A binder for this site on the ribosome hibernation promoting factor of a candidate division Zixibacteria bacterium must solve a problem of mixed chemistry. On one largely helical face, the acids Asp69, Asp75, Asp76 and Asp79 share space with the bases Arg29 and Arg83 and with the less polar Tyr19, Tyr71 and Ile72. Covering such a surface means supplying nonpolar contact while finding partners for charges that would otherwise be left to water.

The target sequence is: MELRITGRRLDLTPEIKDYAETAVAGLDRFFDKIIDTHLILEVEKHRMRAELSVSVHGQQLIAHAETDDLYISIDDVVDKMQRQLKKYNAKMKDYRGMTDEEKKNLAMKLTEEIRENQDQL

The starting nanobody is: QVQLVESGGGLVQVGGSLRLSCVVSGSIFSTRRVGWYRQAPGKRREMVADISARGRTNYAGSVKGRFTISRDNAKKTSYLQMNNVKPEDTGVYYCRLLPGKEYWGQGTQVTVSS

Co-folded model of the target and the binder:
Amino acid sequence: MELRITGRRLDLTPEIKDYAETAVAGLDRFFDKIIDTHLILEVEKHRMRAELSVSVHGQQLIAHAETDDLYISIDDVVDKMQRQLKKYNAKMKDYRGMTDEEKKNLAMKLTEEIRENQDQL
Amino acid sequence: QVQLVESGGGLVQVGGSLRLSCVVSGSIFSTRRVGWYRQAPGKRREMVADISARGRTNYAGSVKGRFTISRDNAKKTSYLQMNNVKPEDTGVYYCRLLPGKEYWGQGTQVTVSS
Repeated sequence: MELRITGRRLDLTPEIKDYAETAVAGLDRFFDKIIDTHLILEVEKHRMRAELSVSVHGQQLIAHAETDDLYISIDDVVDKMQRQLKKYNAKMKDYRGMTDEEKKNLAMKLTEEIRENQDQL
Repeated sequence: QVQLVESGGGLVQVGGSLRLSCVVSGSIFSTRRVGWYRQAPGKRREMVADISARGRTNYAGSVKGRFTISRDNAKKTSYLQMNNVKPEDTGVYYCRLLPGKEYWGQGTQVTVSS
């Protein structure tokens, strides 16, 4: 699993990077083919925002979290992504035996459905 | 000042169970991830399990299914339940808060005997 971290108005210290890597690494338990992940961390006064995107079968799942504590925001965004990945993985397992093209089409449909239901962010 | 104190270590027979506790003095506990690590003689300290402030857990492959990490934010305590212990589980067990290097306990010895 590849993790890219971007800081906006935030110095990415080794401690922040280590924390983020630890928190995101646990996602492998819920989908064993995660290739690319991108975490964007942003600080504006007392608002600590985390956005996490995960690439699945050529599509992206995206989650957001914002609190007054950066490490809580990282934990929260990972928890939200975990819930999305569990839903995605459960549905993908229902369609085993698909070709690569069929998986790609299903992935696009499922990620759109998950995005449309993001009211639970 | 934040202090972490491990307890519950001792001698346990192969296949037995042991519960470790880590008490943290400070409200920082409720917002931080807790990790349990162990160090066997002559080996590097290794991660055993961790738990986020929200309760999400991770385990090393060697302990998955045998160990359970938990936390009680009201008591500022993390627990490591060790079941079906093996000789390879022998070592000094440490708790820590993440992030940073400054929040470590002094360790508690666990010895698994046959």

Both chains are numbered sequentially, without an antibody numbering scheme. Each step mutates the parent, meaning the best nanobody so far, and is judged against it. All structures and outcomes here are model predictions, untested by experiment.

## Step 1: Arg32Tyr and Pro99Val

Arg32, in the nanobody's CDR1, forms a salt bridge with target Asp69 and rests against Tyr71. Pro99, in CDR3, packs against target Glu15, Tyr19 and Tyr71. With tyrosine and valine in their places, the modelled interface deteriorates sharply, and no reliable pose emerges. Losing a charge pair and a rigid proline ring could each do harm, but this step cannot separate them.

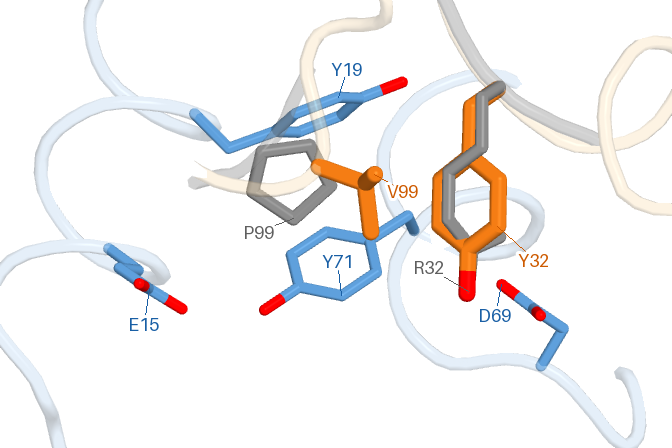
Arg32Tyr and Pro99Val, superimposed on the parent's pose near target Glu15, Tyr19, Asp69 and Tyr71, with old side chains gray, new ones orange and target residues blue. Only one of the repeated predictions is pictured each time, with dashes for its possible hydrogen bonds; only those that persist from model to model count as bonds in the text.

## Step 2: Arg32His

Histidine alone now replaces the arginine that contacts target Asp69 and Tyr71. Again the modelled interface deteriorates greatly, leaving the nanobody's placement uncertain. Histidine is shorter and mostly uncharged at neutral pH, so it probably cannot sustain the salt bridge while lying against the aromatic ring.

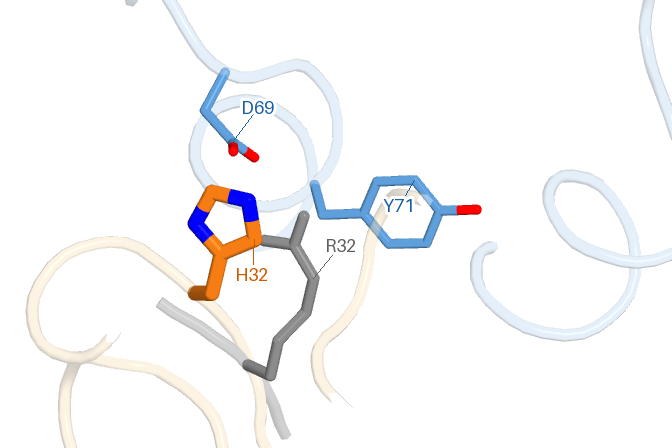
Arg32His beside target Asp69 and Tyr71.

## Step 3: Arg33Gly and Asp50Pro

Arg33 in CDR1 lies against target Tyr19 and Ala23 and pairs with Asp75, while Asp50 in CDR2 only grazes target Thr22. The double mutation brings a severe deterioration of the modelled interface, with no dependable pose. Glycine removes a side chain that spans both target helices, and proline may distort the nanobody's strand. Either could be responsible.

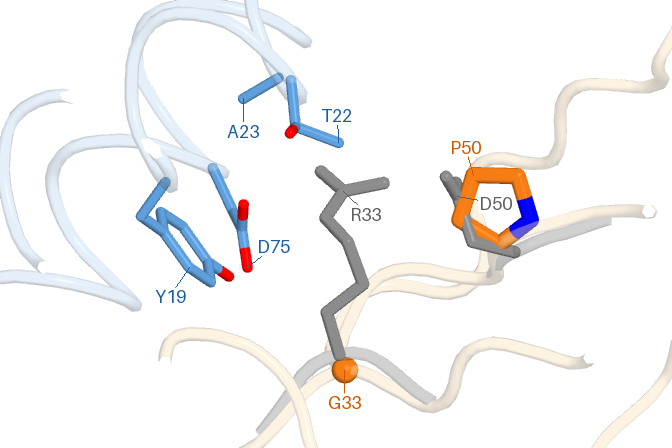
Arg33Gly and Asp50Pro, superimposed on the parent's pose near target Tyr19, Thr22, Ala23 and Asp75.

## Step 4: Tyr59Ile and Gly100Tyr

Tyr59 in CDR2 has no consistent contact with the target, and Gly100 in CDR3 just brushes target Glu15. The modelled interface improves, and the variant becomes the parent.

The new side chains explain little, since Ile59 only skims target Arg29 and Tyr100 makes no lasting contact. Elsewhere, nanobody Arg33 gains a backbone hydrogen bond with target Tyr19, and nanobody Glu102 no longer sits near the like charge of target Glu15. The benefit may therefore be indirect, and it cannot be assigned to one mutation.

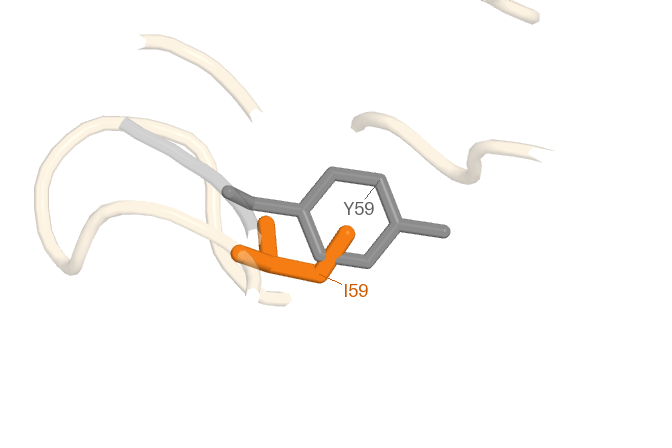
Tyr59Ile, with no target residue close enough to be drawn.

## Step 5: Arg54Asn and Arg56Tyr

In this parent, CDR2's Arg54 packs against target Asp76 and forms a salt bridge with it. Arg56 does the same with target Asp79, but also approaches the positive Arg83. The modelled interface is essentially unchanged by the two mutations, so the parent stays.

Asn54 hydrogen-bonds to Asp76. Tyr56 rests on Asp79 and hydrogen-bonds to both it and Arg83, and nanobody Ala53 gains a backbone hydrogen bond with target Asp75. The new bonds and the relief of repulsion plausibly offset the two lost salt bridges.

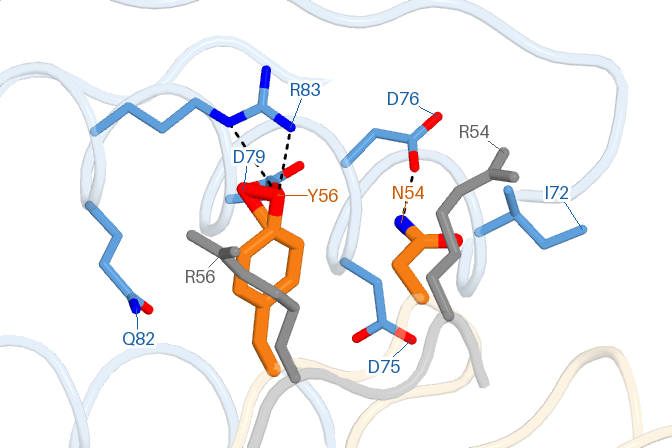
Arg54Asn and Arg56Tyr near target Asp76, Asp79 and Arg83.

## Step 6: Ala53Val and Asn58Ser

Both positions lie in CDR2, where Ala53 makes glancing contact with target Ile72 and Asp75, and Asn58 rests on target Gly26. Here the modelled interface improves greatly, and both mutations are carried forward.

Val53 packs against Ile72 and Asp75, with a backbone hydrogen bond to the latter. Ser58 settles against target Arg29 and makes hydrogen bonds with it, one involving backbone. In addition, the nanobody's framework Met47 meets target Thr22, and its Ser52 hydrogen-bonds to target Asp79. More bulk at one position and less at the other seem to seat the loop more closely, although their separate shares are unknown.

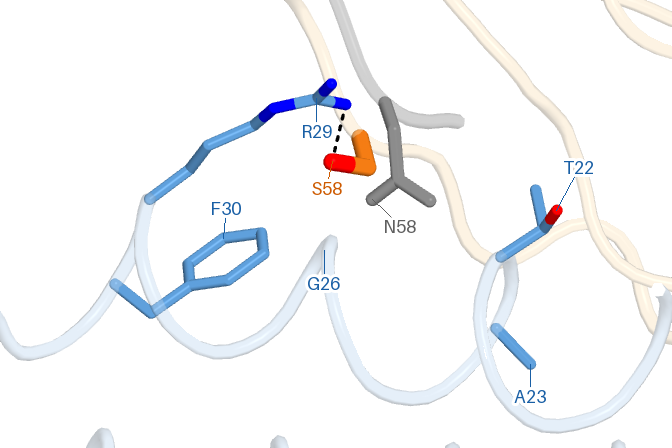
Asn58Ser near target Ala23, Gly26 and Arg29.

## Step 7: Arg56Asp

Arg56 now packs against target Asp79 and Arg83, still close to the latter's positive charge. When aspartate reverses its charge, the modelled interface deteriorates, and the mutation is dropped. Asp56 does form a salt bridge with Arg83, but it also presses against the negative Asp79. Between opposite charges, a reversal appears merely to move the repulsion, and the shorter side chain offers less packing.

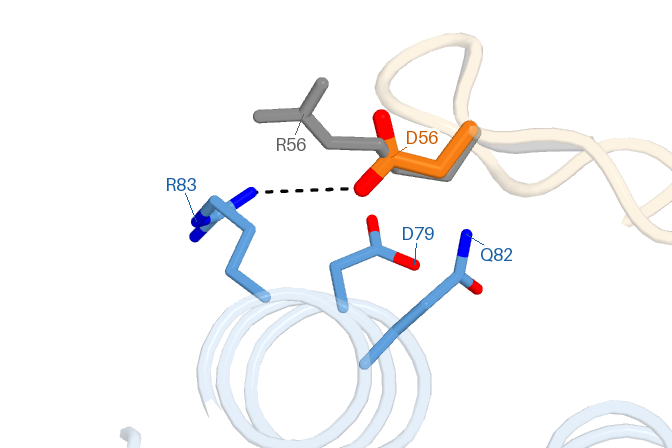
Arg56Asp near target Asp79, Gln82 and Arg83.

## Step 8: Arg33Gly and Ile59Trp

Arg33 contacts target Tyr19, Ala23 and Asp75, with a backbone hydrogen bond to the first and a salt bridge to the last. Ile59 has only marginal contact with target Arg29. A large deterioration of the modelled interface follows, and no pose can be trusted. Arg33Gly is shared with step 3, which makes it the natural suspect, but the bulky tryptophan may also contribute.

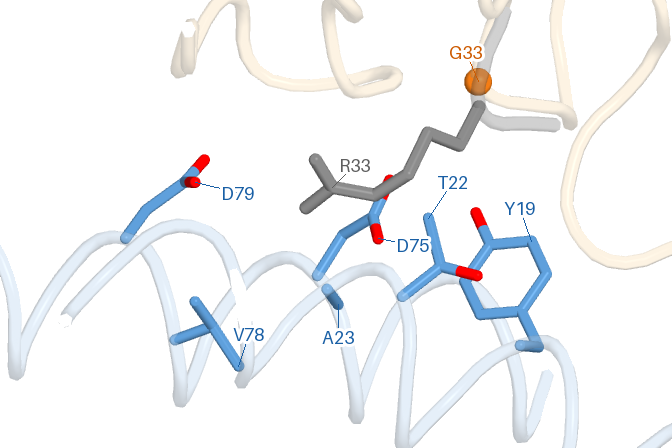
Arg33Gly, superimposed on the parent's pose near target Tyr19, Ala23 and Asp75.

## Step 9: Pro99Ile

Isoleucine replaces the proline that nestles among target Glu15, Tyr19 and Tyr71. This single change makes the modelled interface deteriorate sharply, with no convincing placement of the nanobody. Hydrophobicity alone is evidently insufficient. Proline restrains the backbone and presents a compact ring to the tyrosines, and a branched side chain probably reproduces neither feature.

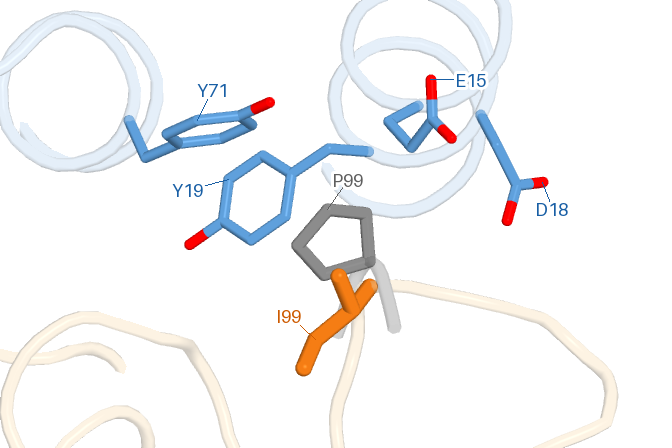
Pro99Ile among target Glu15, Tyr19 and Tyr71.

## Step 10: Ile59Tyr and Pro99Ser

Ile59, at the fringe of target Arg29, reverts to tyrosine, while serine replaces the proline against target Glu15, Tyr19 and Tyr71. The modelled interface deteriorates severely and lacks a well-defined pose. Since the starting design accommodates Tyr59, the small, polar Ser99 is the likelier cause, though it is not tested alone.

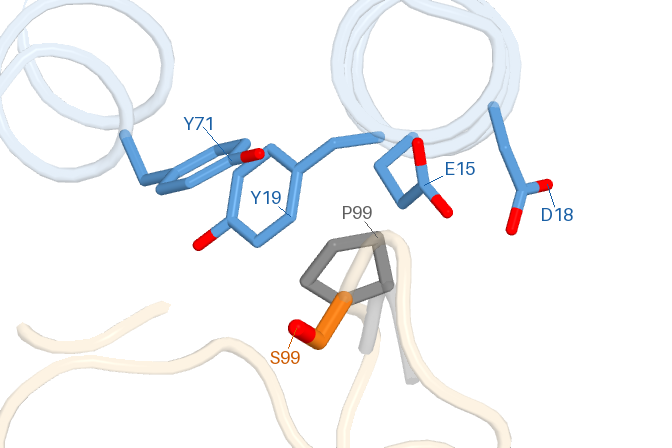
Pro99Ser, superimposed on the parent's pose near target Glu15, Tyr19 and Tyr71.

## Step 11: Arg32Lys and Asp50Trp

Arg32 still pairs with target Asp69 and leans on Tyr71, and Asp50 lightly touches target Thr22 and Arg29. The result is a steep deterioration of the modelled interface, without a reliable pose. Lysine keeps the charge but lacks arginine's flat guanidinium group, and tryptophan may be too large for its space. The pairing leaves open whether lysine alone would serve.

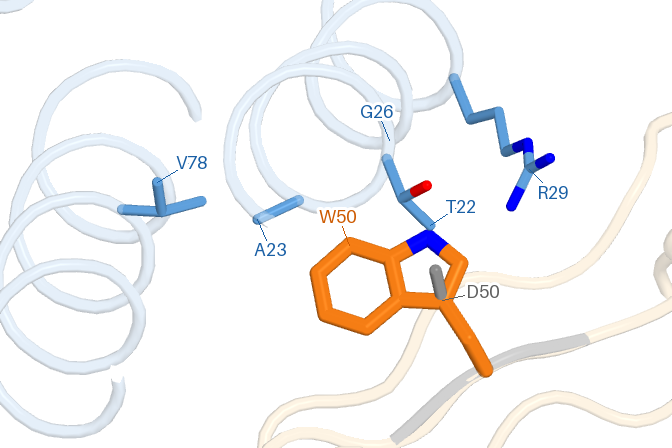
Asp50Trp, superimposed on the parent's pose near target Thr22, Gly26 and Arg29.

## Step 12: Arg56Tyr

Tyrosine, this time by itself, replaces the arginine lying against target Asp79 and the like-charged Arg83. The modelled interface improves, giving a new parent.

Tyr56 packs against both residues and hydrogen-bonds to Arg83. The gain comes even though nanobody Val53 loses its packing with target Ile72, and Arg54 its packing with target Asp76. A neutral ring with a hydroxyl probably suits this spot because it covers both charges and repels neither. The result also suggests that Arg54Asn cancelled a benefit in step 5, although the parent there was different.

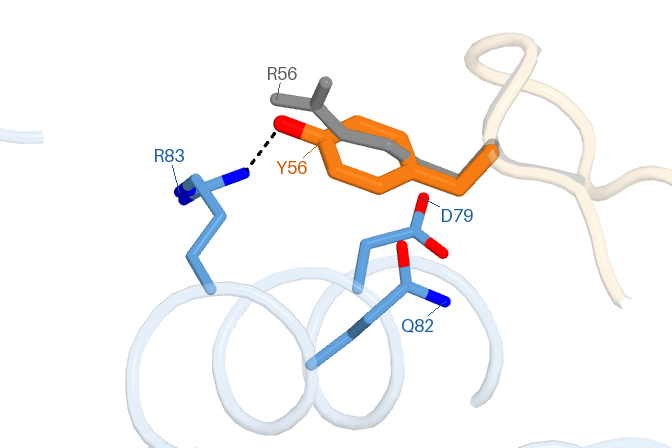
Arg56Tyr near target Asp79, Gln82 and Arg83.

## Step 13: Arg54Trp

Arg54 retains its salt bridge with target Asp76. With tryptophan substituted, the modelled interface deteriorates, and the arginine stays. Trp54 packs against target Ile72 instead, but this nonpolar contact apparently does not repay the lost charge pair.

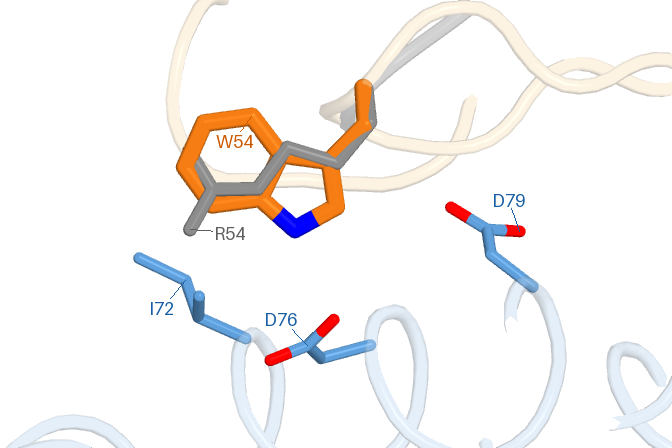
Arg54Trp near target Ile72, Asp76 and Asp79.

## Step 14: Pro99Val

Valine alone now replaces the proline packed against target Glu15, Tyr19 and Tyr71. The modelled interface deteriorates, although a pose survives. Val99 barely reaches Glu15 and loses both tyrosines. Nanobody Met47 also leaves target Thr22, while Arg54 regains packing with target Asp76. As with isoleucine, a branched side chain seems a poor substitute for the ring's shape and rigidity.

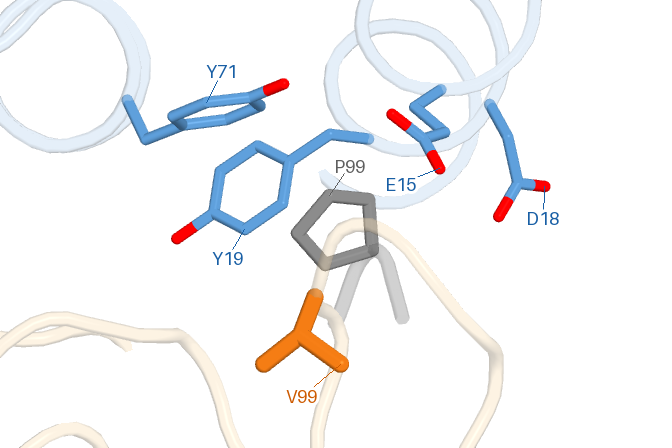
Pro99Val near target Glu15, Tyr19 and Tyr71.

## Step 15: Ser52Arg and Tyr56Lys

Ser52 in CDR2 sits against target Asp75 and hydrogen-bonds to Asp79, while Tyr56 covers Asp79 and Arg83 and hydrogen-bonds to the latter. Adding two positive charges causes the modelled interface to deteriorate greatly, and the pose becomes uncertain. Despite the nearby acids, arginine may not fit where serine does, and lysine may restore repulsion with Arg83. Neither explanation is isolated.

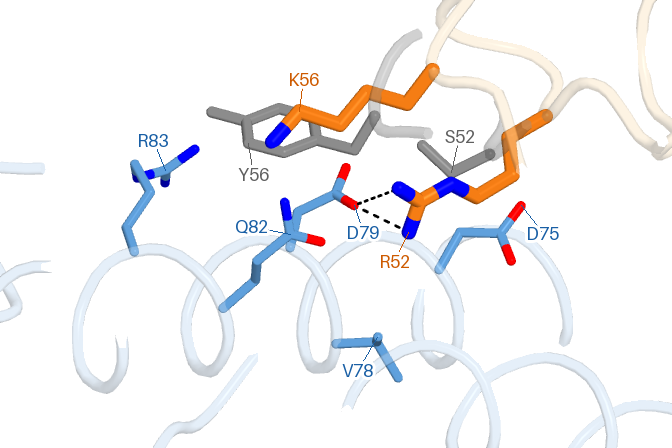
Ser52Arg and Tyr56Lys, superimposed on the parent's pose near target Asp75, Asp79 and Arg83.

## Step 16: Arg54His and Leu98Ser

Arg54 pairs with target Asp76, and Leu98 in CDR3 packs against target Tyr19 and Thr22. Once more the modelled interface deteriorates sharply, with no credible pose. The variant probably forfeits both a salt bridge and a hydrophobic contact. Other replacements of Arg54 preserve a pose, which casts suspicion on Leu98Ser without proving it responsible.

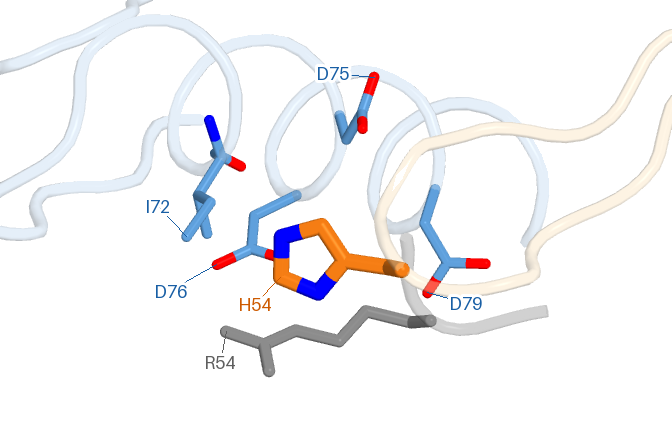
Arg54His near target Ile72, Asp75, Asp76 and Asp79.

## What the target asks of a binder

The best design is the product of step 12, carrying Ala53Val, Arg56Tyr, Asn58Ser, Tyr59Ile and Gly100Tyr. Its modelled interface is confidently placed and greatly improved over the start.

Its sequence is: QVQLVESGGGLVQVGGSLRLSCVVSGSIFSTRRVGWYRQAPGKRREMVADISVRGYTSIAGSVKGRFTISRDNAKKTSYLQMNNVKPEDTGVYYCRLLPYKEYWGQGTQVTVSS

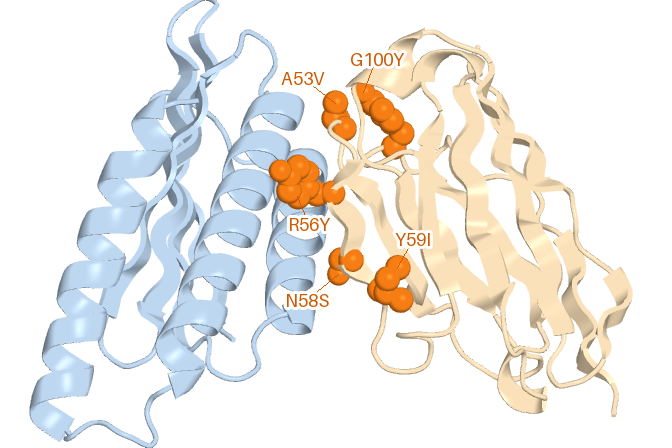
The final complex, with the target pale blue, the nanobody pale orange and side chains that differ from the start shown as orange spheres.

The predictions favor arginines at nanobody positions 32, 33 and 54, paired with target Asp69, Asp75 and Asp76. Single mutations support this at 32 and 54, whereas the evidence at 33 comes from double mutants. Further salt bridges join nanobody Asp50 to target Arg29 and nanobody Arg96 to target Asp18, though neither is tested separately.

Around target Tyr19, Thr22 and Tyr71, the models favor close nonpolar packing, supplied by Pro99 with support from Leu98 and Met47. In CDR2 they favor compact residues, namely Ser52 and Val53 against target Asp75 and, introduced along with that valine, Ser58 against target Arg29. Where target Asp79 and Arg83 adjoin, a neutral tyrosine at position 56 fares better than arginine or aspartate.

The predictions argue against replacing Pro99, giving up the paired arginines, or placing a charge between opposite target charges. More tentatively, they also discourage bulky residues at nanobody positions 50 and 52 and a small polar one at 98.